Mutating an antibody Fv against fungal ribosomal protein eL22

The Fv covered a surface made mostly of loops on the fungal large ribosomal subunit protein eL22, where aliphatic and aromatic side chains lay among acidic and polar ones. All structures and outcomes here were computed, and none has been tested experimentally.

Target: MAIIKPAPIPSRKFVIDCTKPVNDGVFDVALFEKFLHDRIKVHGKTGNLDHIVNVSRSGAVVTISVQNIEFSKRYLKYLSKKFLKKNSLKDWLRVVSLDKATYQLRYYNINADAAEESSDEE

Starting Fv: VH: QVQLQQSGPRLVRPSQTLSLTCAISGDSVTRRGVRWNWIRQSPSRGLEWLGYTKYGSGGGNDYAVSVKSRITVNPDTSRNQFTLQLNSVTPEDTALYYCARETLGEPFLYWGQGTLVTVSS VL: QSALTQPASVSGSPGQSITISCTGTSSDFVNYALVSWYQQHPDKAPKVLLYYVNKRPSGVSSRFSGSKSGNTASLTISGLQAEDQADYHCSSLVNYKILVFGGGTKLTVL

Folding the sequences together gives this model.
Amino acid sequence: MAIIKPAPIPSRKFVIDCTKPVNDGVFDVALFEKFLHDRIKVHGKTGNLDHIVNVSRSGAVVTISVQNIEFSKRYLKYLSKKFLKKNSLKDWLRVVSLDKATYQLRYYNINADAAEESSDEE
Amino acid sequence: QVQLQQSGPRLVRPSQTLSLTCAISGDSVTRRGVRWNWIRQSPSRGLEWLGYTKYGSGGGNDYAVSVKSRITVNPDTSRNQFTLQLNSVTPEDTALYYCARETLGEPFLYWGQGTLVTVSS
Amino acid sequence: QSALTQPASVSGSPGQSITISCTGTSSDFVNYALVSWYQQHPDKAPKVLLYYVNKRPSGVSSRFSGSKSGNTASLTISGLQAEDQADYHCSSLVNYKILVFGGGTKLTVL
Repeated sequence: MAIIKPAPIPSRKFVIDCTKPVNDGVFDVALFEKFLHDRIKVHGKTGNLDHIVNVSRSGAVVTISVQNIEFSKRYLKYLSKKFLKKNSLKDWLRVVSLDKATYQLRYYNINADAAEESSDEE
Repeated sequence: QVQLQQSGPRLVRPSQTLSLTCAISGDSVTRRGVRWNWIRQSPSRGLEWLGYTKYGSGGGNDYAVSVKSRITVNPDTSRNQFTLQLNSVTPEDTALYYCARETLGEPFLYWGQGTLVTVSS
Repeated sequence: QSALTQPASVSGSPGQSITISCTGTSSDFVNYALVSWYQQHPDKAPKVLLYYVNKRPSGVSSRFSGSKSGNTASLTISGLQAEDQADYHCSSLVNYKILVFGGGTKLTVL
């Protein structure tokens, strides 16, 4: 009897830090959490994460835990930008990469970061 | 320190265009993350938001529904200012007009001095 | 026609606390409204006292505080002083885009 052993797909964890705009009272992180839950596609379909993707929140920080699928950090940047545009926050906030697993929401009127945001608009 | 200095006529005839200017010092009309607003005030209507201009890709202005068909707010980058144009004015447009700087972290901390505009024959 | 309702006037004596209400009429106010408060003395531009319900700019007295419950935001002025006599306005930044003002409240210090 042949034992078929599937290749493991590593678990991955991503973080979106919304601390500054949440503490200033201008960002609804619960609404953002729900948006991510509803919009993340698993097997080409939205609305059902079925233990493959978990979207959770602790305070102002959203954590996306992923298992058993290929999942890119840039996909979360794309969805975050869609949320900002839908909620008329695109003028105020940008999504900045802090490290390989972390994004942060920042105000535009902080130097240097504005140019980097523009190059990511695709 | 940001300062906003208004200028423009105090008397406008009905059916003409009201034009006001707001000069900016201590900031730039092209700064990302800022909306440059016009707000007016009258005894009968209180404070009334009119609209804003902003700089950035995908730009665009938003205007109050009540004036949307008649209003234009434009930046002037060469003079670091922005303007209000309100077409086809009536006596109901008589008001004290303010410009104001809006950011999300410090909304509406900076206002112009106000310009009282009278619309009458 | 203001979408935000404020009392036309309130009064209080020096040293008392008073509260001015600002009531929205839609679910957008309950869920997404960013409420700010402005003080306006005669012949002066409005001055922000509080933004986004309870945030206080530098230089604004801690006697001014704000709250929001359901469809009503409140400005509370403690230790009322003569210079607090002014008009008070609320605004809401609806959907981070549309700015709506209340009708204003005249505060008289007795």

Numbering is sequential along each chain, with no antibody scheme. Each trial mutated the best design so far, called the template.

Trial 1 made heavy-chain R35Y, replacing an arginine that formed a salt bridge with target D91 and lay against W92. The variant was inferior by the score. It could not be placed reliably on the target, so a poor fit for the bulky phenol is only a guess.

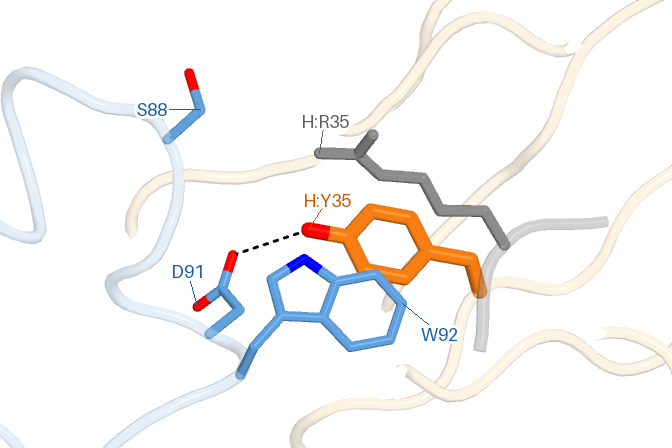
Heavy-chain R35Y, with the old side chain gray, the new one orange, and target S88, D91 and W92 blue. The close-ups each come from a single predicted structure, whose polar contacts are dashed; the description keeps to bonds found in a majority of the models.

Trial 2 paired heavy-chain L104I with light-chain L34M. Both leucines touched target V26, and the heavy-chain one also met W92 and Y107. By the score, the pair was inferior. No dependable pose emerged, but since both replacements were hydrophobic, shape may have mattered.

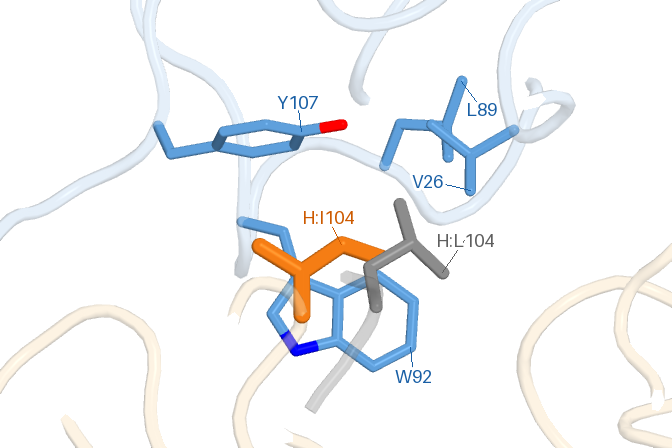
Heavy-chain L104I near target V26, W92 and Y107.

Trial 3 combined heavy-chain R35K, beside target D91 and W92, with light-chain K55R, whose lysine touched target D24 and hydrogen-bonded to the N23 backbone. The result was inferior by the score, and its placement uncertain. Conserving charge was apparently not enough.

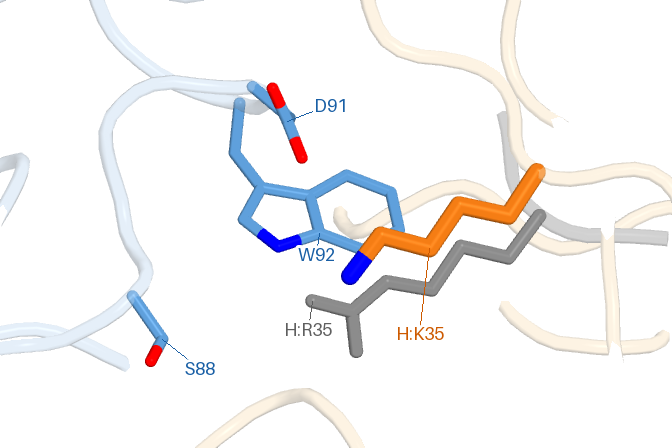
Heavy-chain R35K near target D91 and W92.

Trial 4 introduced heavy-chain G33Y and L104W. The glycine shared a backbone hydrogen bond with target D91, while the leucine contacted V26, W92 and Y107. The score rated this variant inferior. Its interface was unresolved, though two large rings could have crowded it.

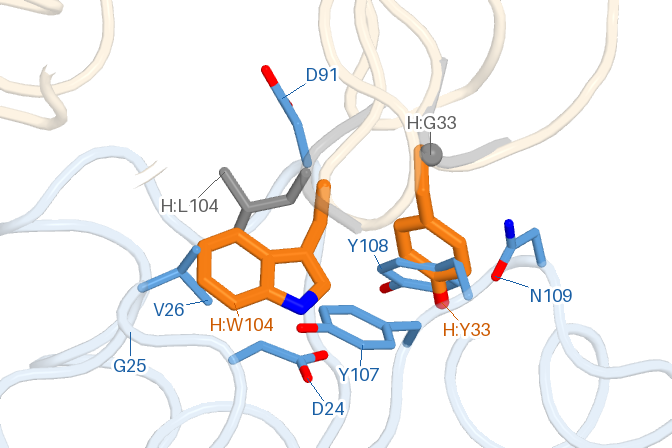
Heavy-chain G33Y and L104W overlaid on the template pose, near target V26, D91 and Y107.

Trial 5 made heavy-chain G33N alone, at that backbone contact with target D91. It was inferior by the score and gave no trustworthy pose. Such a close backbone approach may leave little room for a side chain.

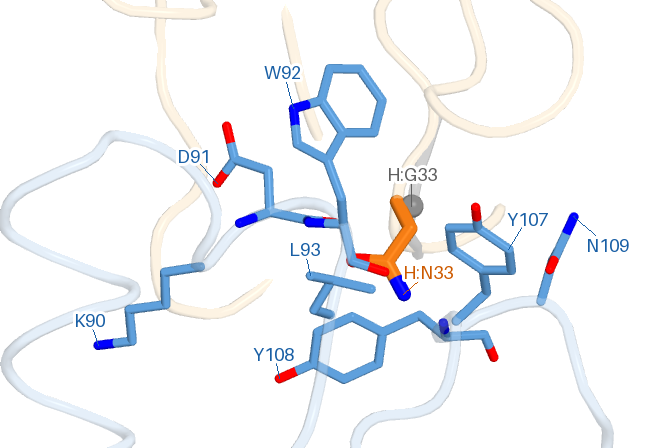
Heavy-chain G33N overlaid on the template pose, near target D91 and Y108.

Trial 6 joined heavy-chain R32E to light-chain Y96L. The arginine lay against target Y108 and hydrogen-bonded to it, and the tyrosine touched V26, S88 and L89. The combination proved inferior by the score. Without a reliable structure, either the charge reversal or the lost ring could be responsible.

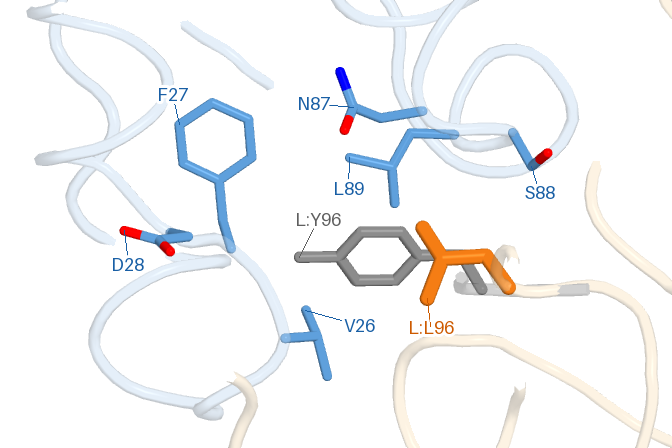
Light-chain Y96L overlaid on the template pose, near target V26, S88 and L89.

Trial 7 repeated light-chain Y96L alongside heavy-chain Y52N, whose tyrosine only grazed target D91. Again the variant was inferior by the score, with uncertain contacts. The shared mutation suggests that light-chain position 96 prefers a ring, although it was never tested alone.

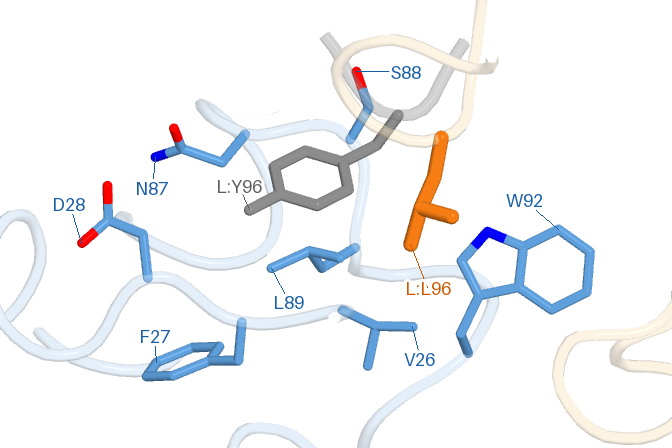
Light-chain Y96L near target V26, L89 and W92.

Trial 8 made heavy-chain R35N and L104Y, changing two neighbors of target W92 that also reached D91 and Y107, respectively. The template remained superior by the score. The variant had no convincing pose from which to read a cause.

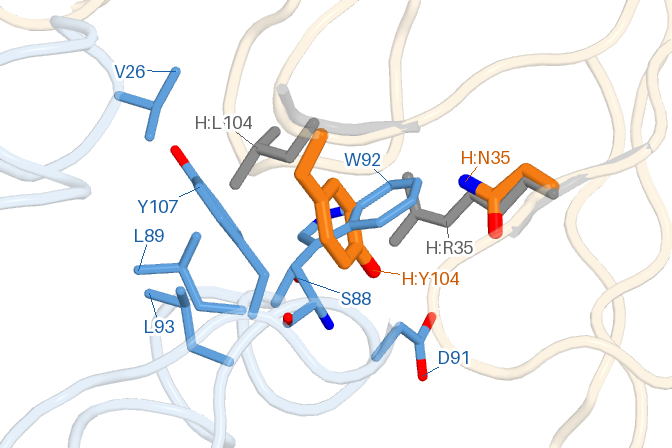
Heavy-chain R35N and L104Y overlaid on the template pose, near target D91, W92 and Y107.

Trial 9 revisited heavy-chain L104I, facing target V26, W92 and Y107, with light-chain N95Q, whose asparagine brushed target N87 and S88. This pair was inferior by the score and could not be positioned with confidence. Isoleucine's branching near the backbone may fit poorly, but neither trial isolated it.

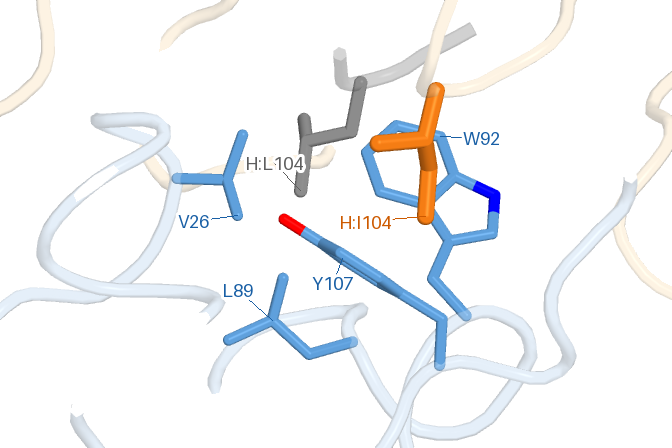
Heavy-chain L104I near target V26, L89, W92 and Y107.

Trial 10 made heavy-chain E102L, where glutamate rested against target W92. It was far superior by the score and became the template. Leucine kept that contact, while light-chain K97 lost its contact with target S88. A nonpolar side chain probably suited the indole better by avoiding the cost of partly burying a charge.

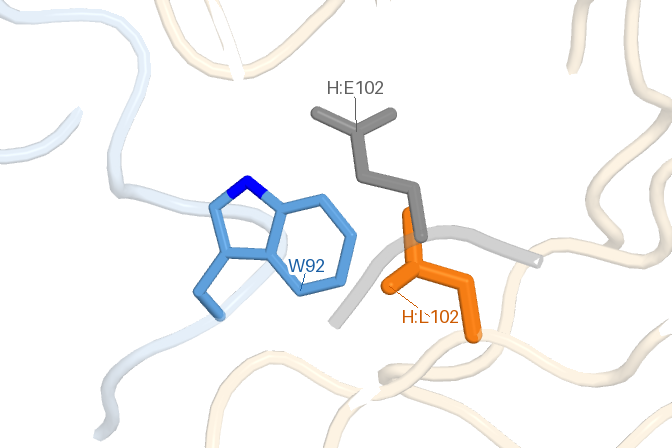
Heavy-chain E102L beside target W92.

Trial 11 combined heavy-chain G105Q with light-chain Y96F. The glycine scarcely reached target Y107, and the tyrosine now touched S88 and L89 and hydrogen-bonded to the V26 backbone. Superior by the score, the pair was carried forward.

The glutamine lay against target Y107 and I110 and hydrogen-bonded to the Y108 backbone. Heavy-chain R101 gained a hydrogen bond to the backbone of target I110, a residue that heavy-chain T103 and E106 now touched too. The phenylalanine lost the tyrosine's hydrogen bond but contacted target V26, S88, L89 and W92. Wider coverage, better nonpolar packing or both may have helped.

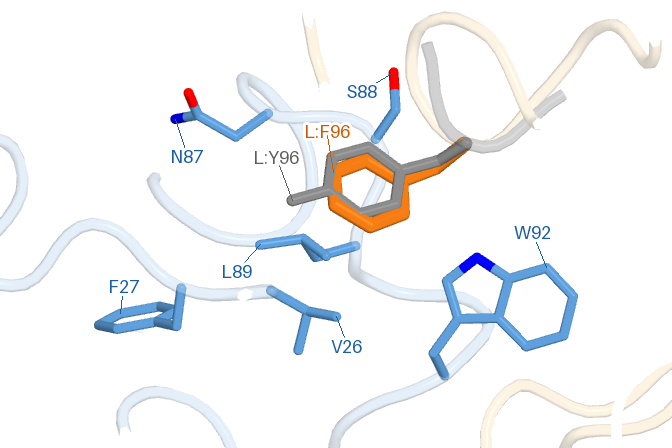
Light-chain Y96F near target V26, S88, L89 and W92.

Trial 12 introduced heavy-chain G26I, at a glancing contact with target A112, and heavy-chain L104W, against target W92 and Y107. By the score it was far inferior. Isoleucine found no stable partner, tryptophan kept the leucine's neighbors, and heavy-chain R101 lost its bond to target I110. Added bulk may have shifted the loops.

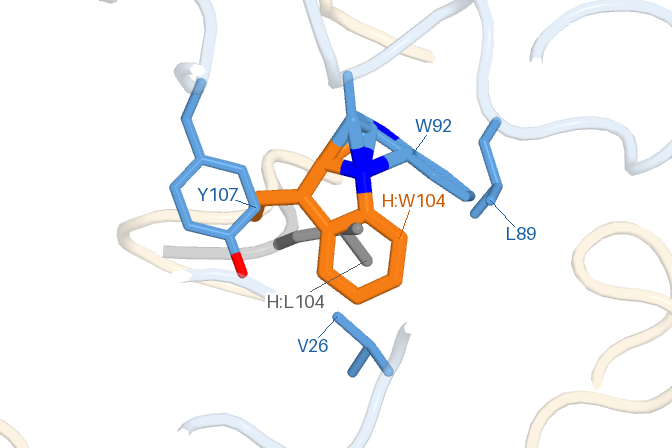
Heavy-chain L104W near target W92 and Y107.

Trial 13 paired the heavy-chain reversion Q105G, at the contacts with target Y107, Y108 and I110, with light-chain A33G, whose alanine touched target G25. The outcome was far inferior by the score. The glycines only skimmed Y107 and G25, and heavy-chain R101, T103 and E106 all lost target I110. This suggests the glutamine supported that patch, though losing the alanine may also have hurt.

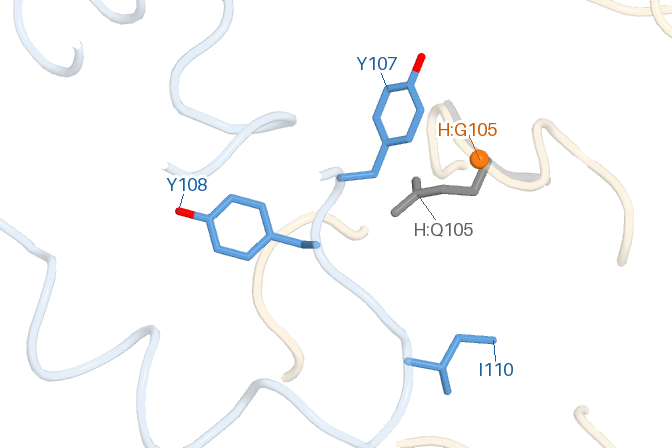
Heavy-chain Q105G near target Y107, Y108 and I110.

Trial 14 made heavy-chain T30S and light-chain V30G, where neither residue steadily touched the target. The variant came out inferior by the score. The replacements made no steady contact either, but light-chain Y32 gained target F27 and heavy-chain R101 lost its bond to target I110. An indirect effect on loop shape is plausible.

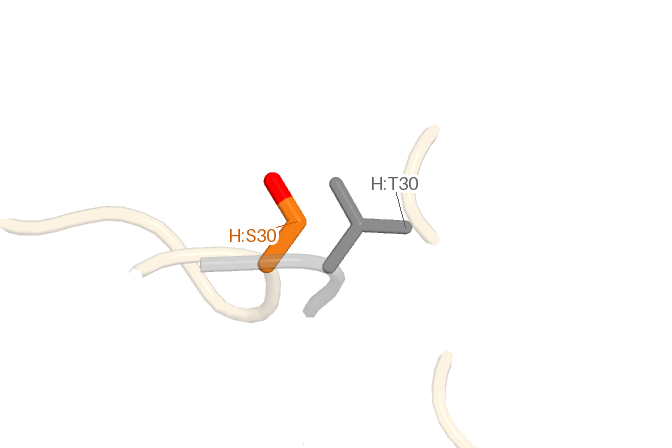
Heavy-chain T30S, with no target residue close enough to draw.

Trial 15 combined heavy-chain R35H, at the arginine that salt-bridged target D91 and touched W92, with light-chain A33N, against target G25. The pair was superior by the score and was kept. Histidine touched D91 and W92, with a hydrogen bond replacing the salt bridge. Asparagine stayed against G25 and added a backbone-to-backbone hydrogen bond. Either change could explain the gain.

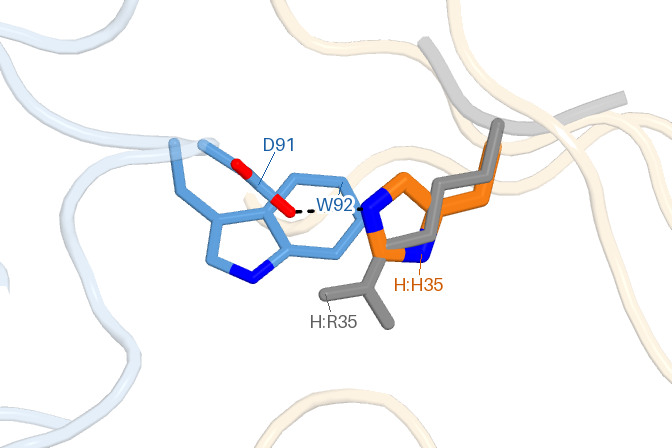
Heavy-chain R35H beside target D91 and W92.

That design was the best overall, far superior to the start by the score and with a confidently predicted interface. It carried heavy-chain R35H, E102L and G105Q, plus light-chain A33N and Y96F.

Final Fv: VH: QVQLQQSGPRLVRPSQTLSLTCAISGDSVTRRGVHWNWIRQSPSRGLEWLGYTKYGSGGGNDYAVSVKSRITVNPDTSRNQFTLQLNSVTPEDTALYYCARLTLQEPFLYWGQGTLVTVSS VL: QSALTQPASVSGSPGQSITISCTGTSSDFVNYNLVSWYQQHPDKAPKVLLYYVNKRPSGVSSRFSGSKSGNTASLTISGLQAEDQADYHCSSLVNFKILVFGGGTKLTVL

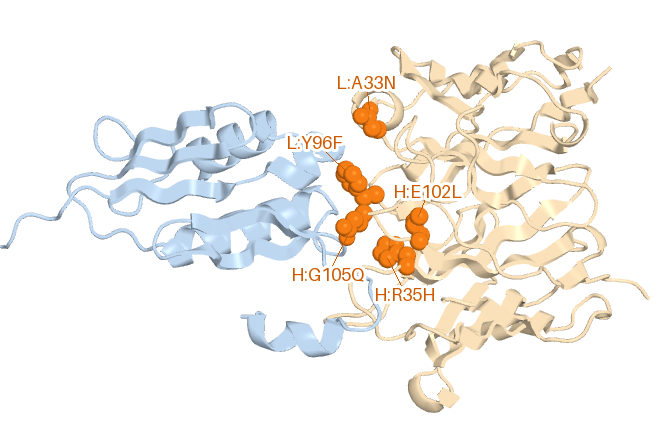
The final complex, with the target pale blue, the Fv pale orange and the mutated side chains as orange spheres.

The predictions favored nonpolar cover for target V26, L89, W92 and Y107, supplied by leucines at heavy-chain 102 and 104 and phenylalanine at light-chain 96. Only heavy-chain E102L earned its gain in isolation. Around that core they favored polar partners: heavy-chain H35 and K54 for target D91, heavy-chain R32 for target Y108, and light-chain K55 and N33 for target D24 and G25. They also favored heavy-chain Q105 against target Y107, with heavy-chain R101 bonded to the target I110 backbone.

On the heavy chain, they argued against glutamate at 102, asparagine at 33 and tyrosine at 35. Less certainly, because these came with other mutations, they disfavored isoleucine or aromatics at heavy-chain 104, glycine at heavy-chain 105 and leucine at light-chain 96.